# Fitting a minibinder to a greasy patch with charged edges

A patch of methionine, valine and leucine offers a binder plenty to bury but few hydrogen bonds to set its orientation. Put glutamates along the edge, and the binder must match both shape and charge. That was the problem on this target, a bacterial response regulatory domain-containing protein, and the starting point was an 84-residue minibinder.

Target sequence: MRILVVDDSEPVREMLRMVLRSLGHEVVAAAGTGEEALAAYAQAHPDLVTLDISLPDISGVEVLRRLRALDPKARVIVITGNNSAVLAEQVRSLGALHLIEKPCGPAELMKALALVEGEPPA

Starting binder: SYKRRLRIAKDWVEKMKSFLASSGSPLFDGLEVKENEEGNVFFKVKSNGEVKGVVEVKESDTLEEAKEKIKAVFQKLLDLYMAQ

In silico complex, binder last:
Amino acid sequence: MRILVVDDSEPVREMLRMVLRSLGHEVVAAAGTGEEALAAYAQAHPDLVTLDISLPDISGVEVLRRLRALDPKARVIVITGNNSAVLAEQVRSLGALHLIEKPCGPAELMKALALVEGEPPA
Amino acid sequence: SYKRRLRIAKDWVEKMKSFLASSGSPLFDGLEVKENEEGNVFFKVKSNGEVKGVVEVKESDTLEEAKEKIKAVFQKLLDLYMAQ
């Protein structure tokens, strides 16, 4: 899959790029802010977004809302260090495909990606 | 500045380890990280008790050289993990 990675930490973005590449995917863009993520989505047309909630300019929840409003087919996996039932409910109601708790390793990413790849067409 | 470059390299190491370490992932099982008195950071990658790689991030490295070395360490860990 062609993936947009959104996380405010450069080392995390590079680590995710390397892991996703080893799993057979391509990171077509990486964004460190919510506004960068929205612009990169429109430019790259990724198959999937991995989205951090904690961003320096706007919340990842707001990024998810805007992505889903702009493209009803947007496929988003949320990665969060703040795993509350309220947040999980909120991102699920906005149409996130999956939510991963930070910290997460290659195995957790592999499971989440396998779930979205193996889904049959409706 | 020199202090900024060294801090960024160490921060990279700590953020990568922190992101993955508490997941219980075996990815970092073979990683040994030490800092000497001069501020150089050594990464030793081991598998089955054997040293598979050693990388030294030196105080004299540029920021980009340090980043490339740290990425090389992570790639080696990842290659060993994926081969299992």
């Amino acid at each position: 899959m062609r993936i947009l990675v959104v996380d405010d930490s450069e080392p995390v973005r590079e680590m995710l790029r390397m892991v996703l590449r080893s799993l057979g995917h391509e990171v077509v863009a990486a964004a460190g802010t919510g506004e960068e993520a929205l612009a990169a989505y429109a430019q790259a047309h990724p198959d999937l977004v991995t989205l951090d909630i904690s961003l320096p300019d706007i919340s990842g929840v707001e990024v998810l809302r805007r992505l889903r409003a702009l493209d009803p087919k947007a496929r988003v996996i949320v990665i969060t260090g703040n795993n509350s039932a309220v947040l999980a409910e909120q991102v699920r109601s906005l149409g996130a495909l999956h939510l991963i708790e930070k910290p997460c390793g290659p195995a957790e990413l592999m499971k989440a990606l396998a779930l979205v790849e193996g889904e049959p067409p409706a | 500045s020199y202090k900024r470059r060294l801090r960024i390299a160490k921060d990279w190491v700590e953020k990568m380890k922190s992101f993955l370490a508490s997941s219980g992932s075996p990815l970092f099982d073979g990683l040994e990280v030490k800092e000497n008195e001069e501020g150089n950071v050594f990464f030793k990658v081991k598998s089955n008790g054997e040293v598979k790689g050693v990388v030294e991030v030196k105080e004299s490295d540029t920021l980009e050289e340090a980043k490339e070395k740290i990425k090389a360490v992570f790639q080696k860990l990842l290659d060993l993990y994926m081969a299992q």

All structures and outcomes here came from a prediction model, and real binding may differ.

The binder's first helix laid W12, K15, M16 and F19 along the target's P11, V12 and M15, with L20 following in a loop. Its second helix brought F74 and L78 against the target's M18 and V19, and K67 and K71 toward the acidic edge at E10 and E14. Each variant was compared with the baseline, the best design up to that point.

## The acidic edge and the hydrophobic middle

The replacement W12M, in the binder's first helix, reduced predicted binding. Tryptophan had rested against the target's E10, P11 and E14, whereas methionine reached only P11. A broad ring can cover a proline and the carbon stems of nearby glutamates together, which a thin, flexible chain apparently could not.

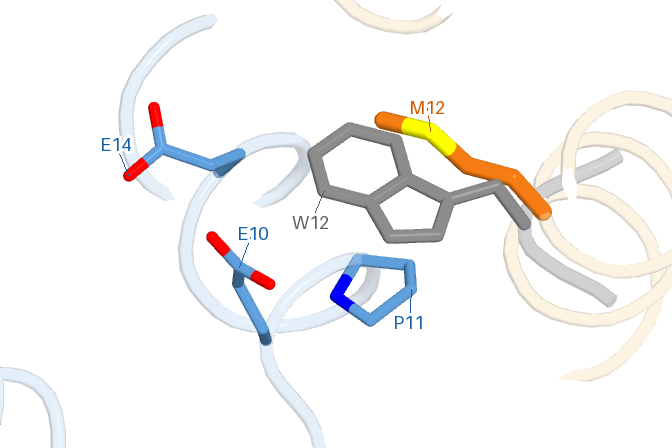
W12M beside the target's E10, P11 and E14, with the old side chain in gray, the new one in orange and target residues in blue. Throughout, dashed lines are the polar contacts of just the one model drawn; the text counts only contacts that most of the models share.

In the second helix, L78F had a strongly negative predicted effect. Leucine had fitted against the target's M18, V19 and S22, but with phenylalanine the model found no convincing placement for the binder. Both side chains are hydrophobic, so the larger, rigid ring was the likely difficulty.

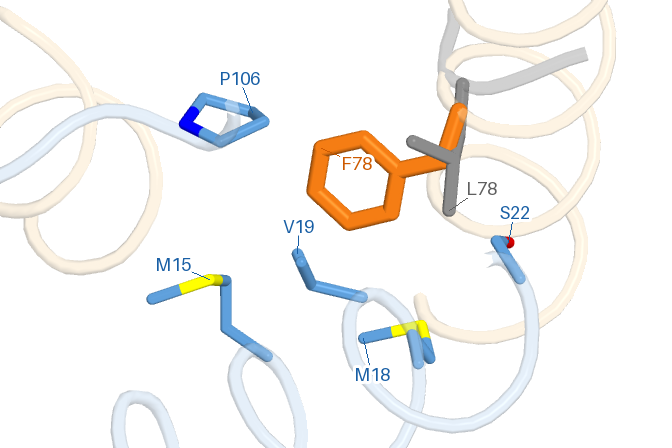
L78F with the target's M15, M18, V19, S22 and P106.

Reversing a charge on the same helix with K71E made the binder less likely to bind, by the model. Glutamate still lay against the target's E14 and M18, as lysine had, but it put a negative charge next to E14. With the same partners retained, repulsion was the simplest explanation.

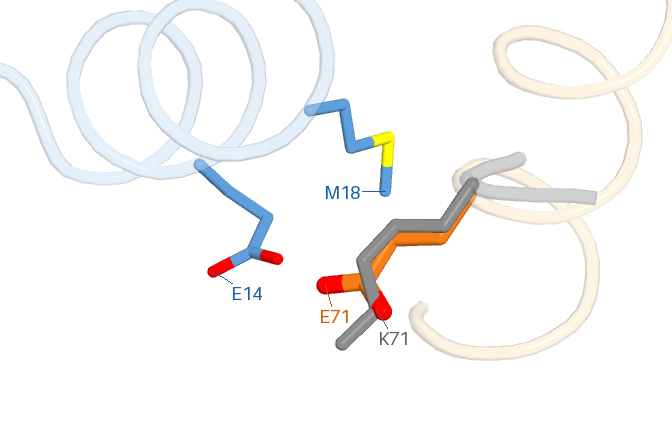
K71E next to the target's E14 and M18.

K71W was predicted to be severely damaging. Lysine had offered a slender carbon chain to the target's M18 and a positive tip suited to E14; with tryptophan, no reliable complex emerged. The ring removed the charge and added bulk, and either might have mattered.

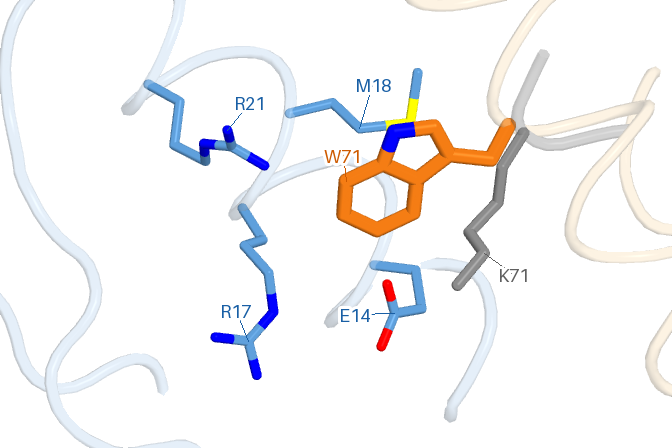
K71W among the target's E14, R17, M18 and R21.

A variant combining W12M, S22N, E32V and V33A had reduced predicted binding. Methionine again kept only the target's P11. In the binder's loop, N22 brushed the target's P103, C104 and G105, where serine had brushed P103, and strand positions 32 and 33 had no lasting target contact. The result resembled W12M alone, with no sign of rescue by the other replacements.

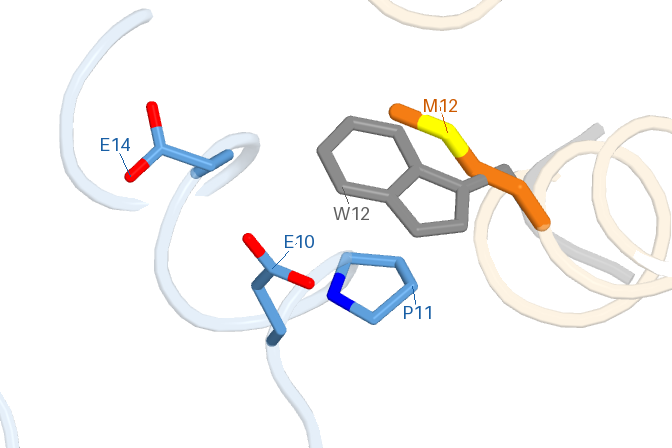
W12M, from the combined variant, with the target's E10, P11 and E14.

## The binder's loop and its flanking helices

Predicted binding fell sharply with L20I. This loop leucine had touched the target's M15 and G105, and its isomer left the model unable to dock the binder with any certainty. Isoleucine branches right beside the backbone, which may have disturbed the loop's shape or its fit against M15.

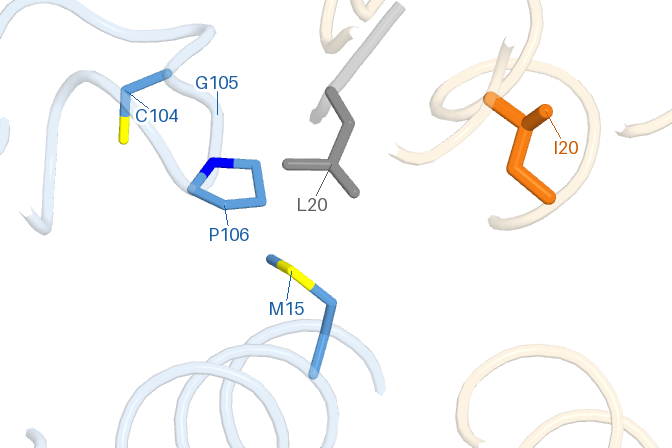
L20I near the target's M15, C104, G105 and P106.

Further along the loop, S23N was predicted to be tolerated, with essentially no change. Neither serine nor asparagine held a steady contact with the target, so this polar exchange had little to disturb. The baseline kept serine.

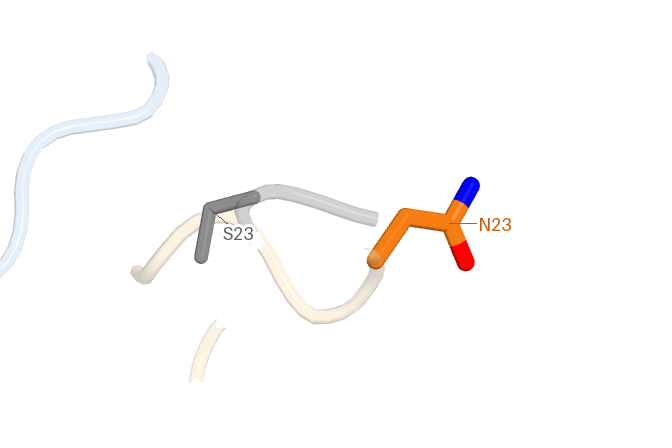
S23N, with no target residue near enough to draw.

For W12N, the predicted effect was strongly negative. Tryptophan's coverage of the target's E10, P11 and E14 gave way to an uncertain binding arrangement. Asparagine is short and polar, and its worse showing than methionine suggested that this position needed nonpolar surface over the proline.

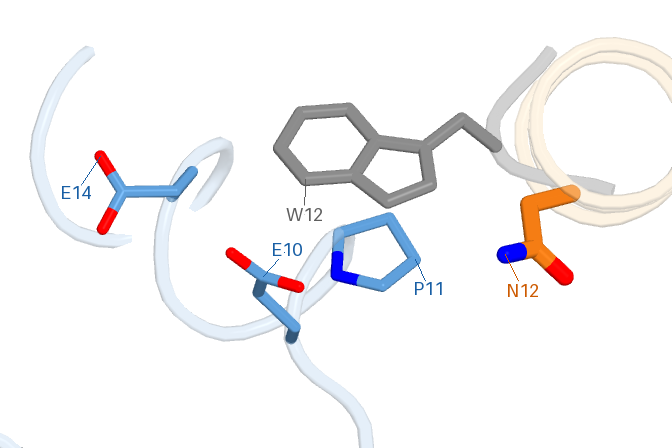
W12N alongside the target's E10, P11 and E14.

Together, W12L, S18M, S22T and K71R left the binder much less likely to bind, by the model, and no dependable complex formed. The binder's S18 and S22 had only grazed the target's P103, while W12 and K71 had both leaned on E14. Losing the ring was a plausible cause, but none of these replacements was tested separately.

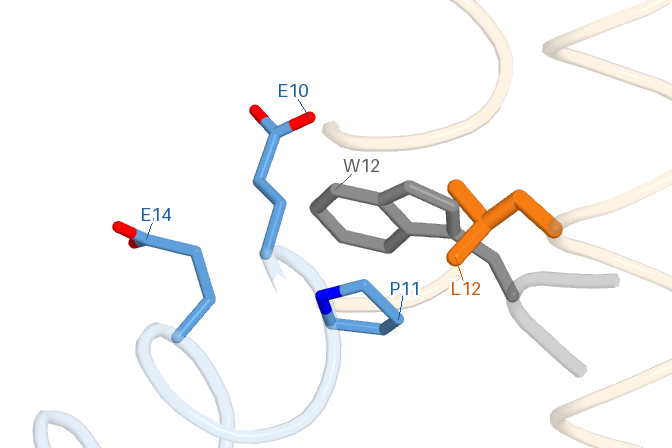
W12L, from the combined variant, with the target's E10, P11 and E14.

L78Y was predicted to be very damaging. Where leucine had met the target's M18, V19 and S22, tyrosine yielded no trustworthy placement. It echoed phenylalanine, strengthening the inference that this spot had little room for an aromatic ring.

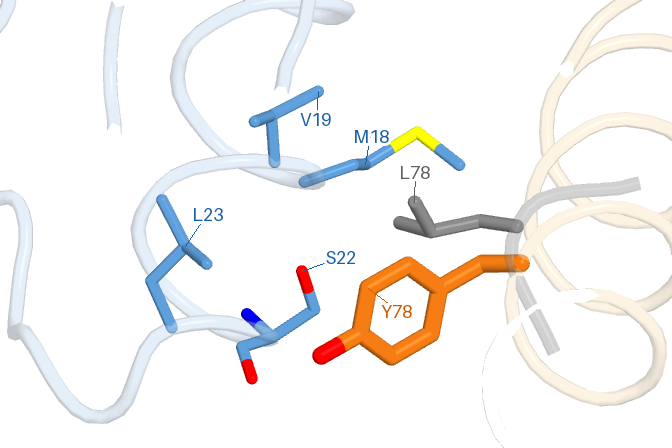
L78Y with the target's M18, V19, S22 and L23.

The combination of W12F, S18E, S22N and A83N greatly reduced predicted binding, and the model could not settle on a complex. Of the original residues, only W12 had substantial target contacts; the serines had skimmed the target's P103, and A83 had no steady partner. Since phenylalanine preserved a ring, the contacts did not single out a cause.

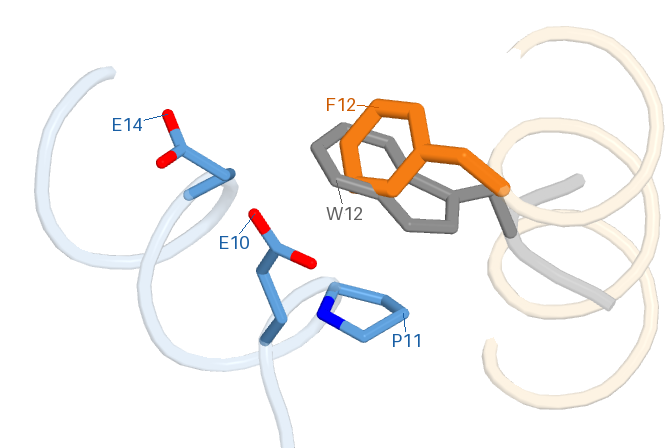
W12F, from the combined variant, beside the target's E10, P11 and E14.

F74E, in the second helix, had a heavily negative predicted effect. Phenylalanine had covered the target's M15, M18 and V19, and with glutamate the binder had no credible position. Burying a carboxylate there would mean stripping away its water without supplying a charged partner, a likely reason for the loss.

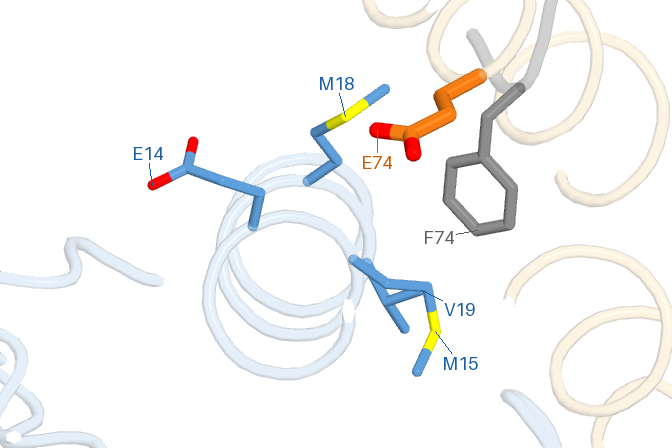
F74E facing the target's E14, M15, M18 and V19.

A variant carrying F19L, L20V, F74Y and L78K was far less likely to bind, by the model, which found no reliable way to seat it. The binder's F19 had nestled among the target's V12, M15, L16, K102 and C104, and the other three had covered much of the greasy patch. Shrinking two side chains and adding polarity to two probably undermined that core, though individual shares were unknown.

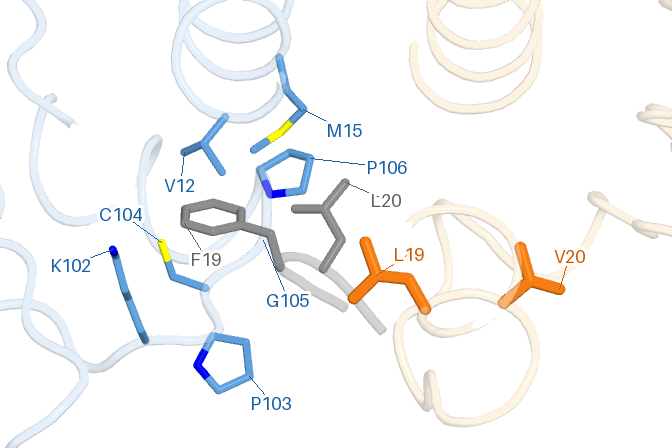
F19L and L20V with the target's V12, M15 and K102 through P106.

## Around the target's C104 loop

On its own, the binder replacement S22N improved predicted binding. Serine had grazed the target's P103, and asparagine grazed E108 instead. Meanwhile, the binder's F19 lost contact with the target's K102, L20 with G105, and F74 with M18. These contacts did not explain the gain, but the variant became the baseline.

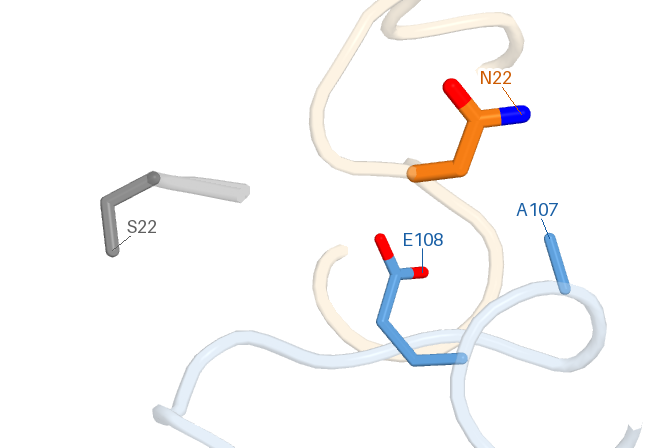
S22N near the target's A107 and E108.

Y2F, W12F, K17M and the reversion N22S were together predicted to be advantageous. The binder's F12 covered the target's E10 and P11 but not E14, residue 22 still skimmed E108, and positions 2 and 17 had no steady target contact. Elsewhere, the binder's A21 settled against the target's P103 and formed a backbone hydrogen bond with G105, while S23 bonded through backbone to E108.

A better-seated loop may have supplied the gain, though no single replacement could be credited. Phenylalanine was evidently workable at position 12 in this company. All four replacements were carried forward.

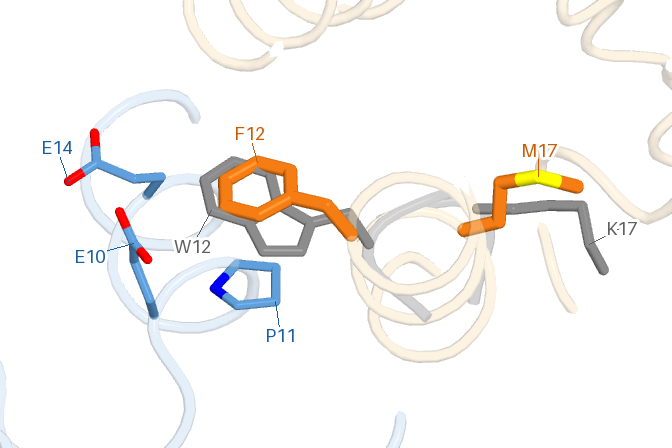
W12F and K17M, with the target's E10, P11 and E14.

With M16F, F19W, L20Y and L78A, predicted binding dropped steeply. The binder's F16 added the target's E14 to methionine's contacts, but W19 lost K102 and the backbone hydrogen bond to C104. Y20 touched the target's P106 instead of M15, and A78 kept M18 but lost V19.

The binder's A21 and S23 also lost their hold, although its Q75, D79 and M82 gained contacts with the target's S22. Larger rings may have pried the loop away while alanine underfilled the core, and the new contacts did not compensate.

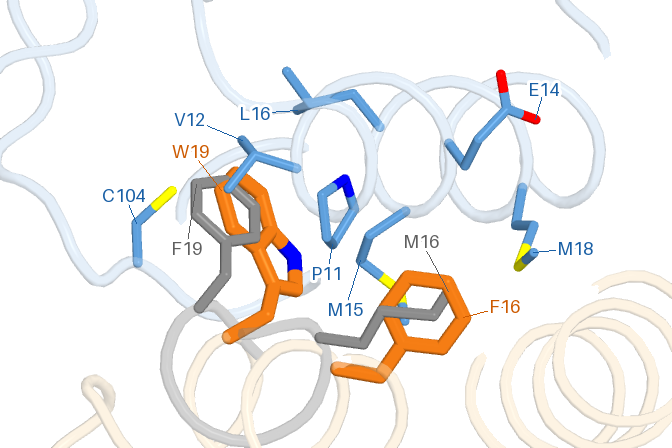
F19W and M16F among the target's P11, V12, E14, M15, L16, M18 and C104.

## The margins of the interface

The predicted effect of L80E, in the second helix, was positive. Neither leucine nor glutamate steadily touched the target. However, the binder's F12 gained the target's E14, F74 regained M18 and Q75 hydrogen-bonded to S22, while the binder's M16 lost M18. The benefit was presumably indirect, perhaps a small shift of the helix, and E80 joined the baseline.

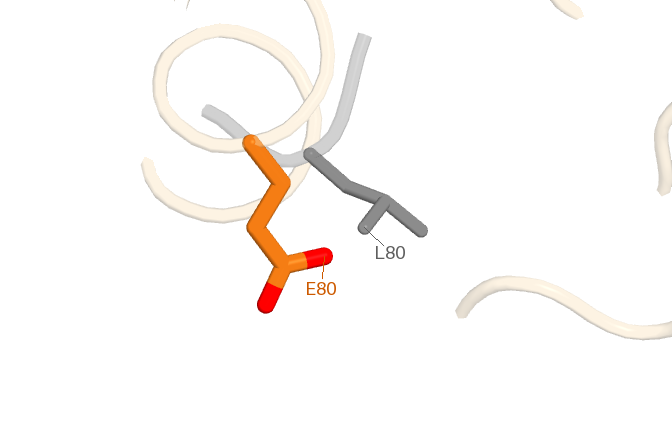
L80E, with no target residue close enough to show.

K15E, in the first helix, left predicted binding about unchanged. Glutamate kept lysine's contact with the target's P11 and added a hydrogen bond to S9. An exposed hydrogen bond competes with water, which may be why it brought no clear gain. The baseline retained lysine.

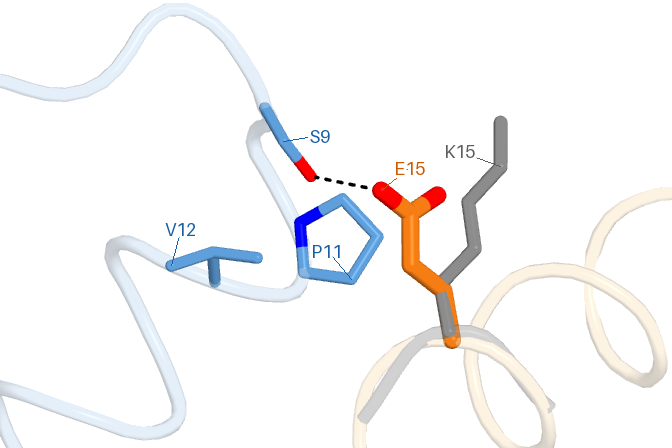
K15E beside the target's S9, P11 and V12.

## What this surface wants

The best design was the L80E variant, which differed from the start by Y2F, W12F, K17M and L80E. It was predicted to be far more likely to bind, with a well-defined interface.

Final binder: SFKRRLRIAKDFVEKMMSFLASSGSPLFDGLEVKENEEGNVFFKVKSNGEVKGVVEVKESDTLEEAKEKIKAVFQKLLDEYMAQ

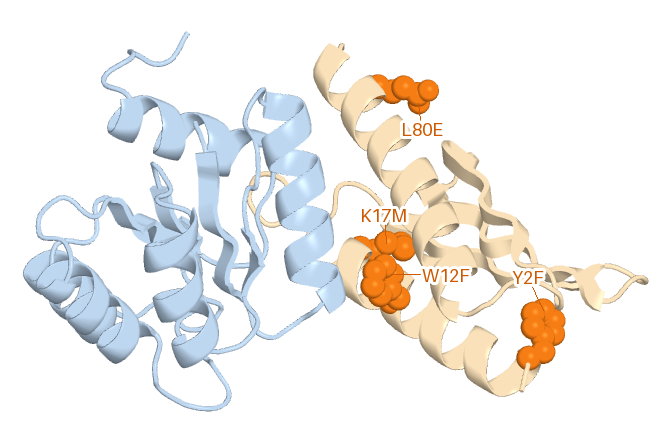
The final complex, with the target in pale blue, the binder in pale orange and side chains that differ from the start as orange spheres.

The predictions favored a closely fitted hydrophobic core over the target's M15, M18 and V19, built from the binder's M16, F19, L20, F74 and L78. Leucine suited positions 20 and 78, and phenylalanine suited 74. The case for M16 and F19 rested on their contacts, since they were replaced only in combinations.

At the acidic edge, the model preferred an aromatic ring at binder position 12, over the target's P11, and lysine at 71. In the final design, the binder's K71 and K67 formed salt bridges with the target's E14 and E10, respectively. Backbone hydrogen bonds from the binder's F19, A21 and S23 secured the target's C104, G105 and E108, while the binder's Q75 and D79 bonded to the target's S22.

Binder positions 15 and 23 accepted the polar alternatives tried, and glutamate was favored over leucine at 80. The predictions argued against a thin or small polar side chain at 12, isoleucine at 20, glutamate or tryptophan at 71, a buried acid at 74 and aromatic rings at 78.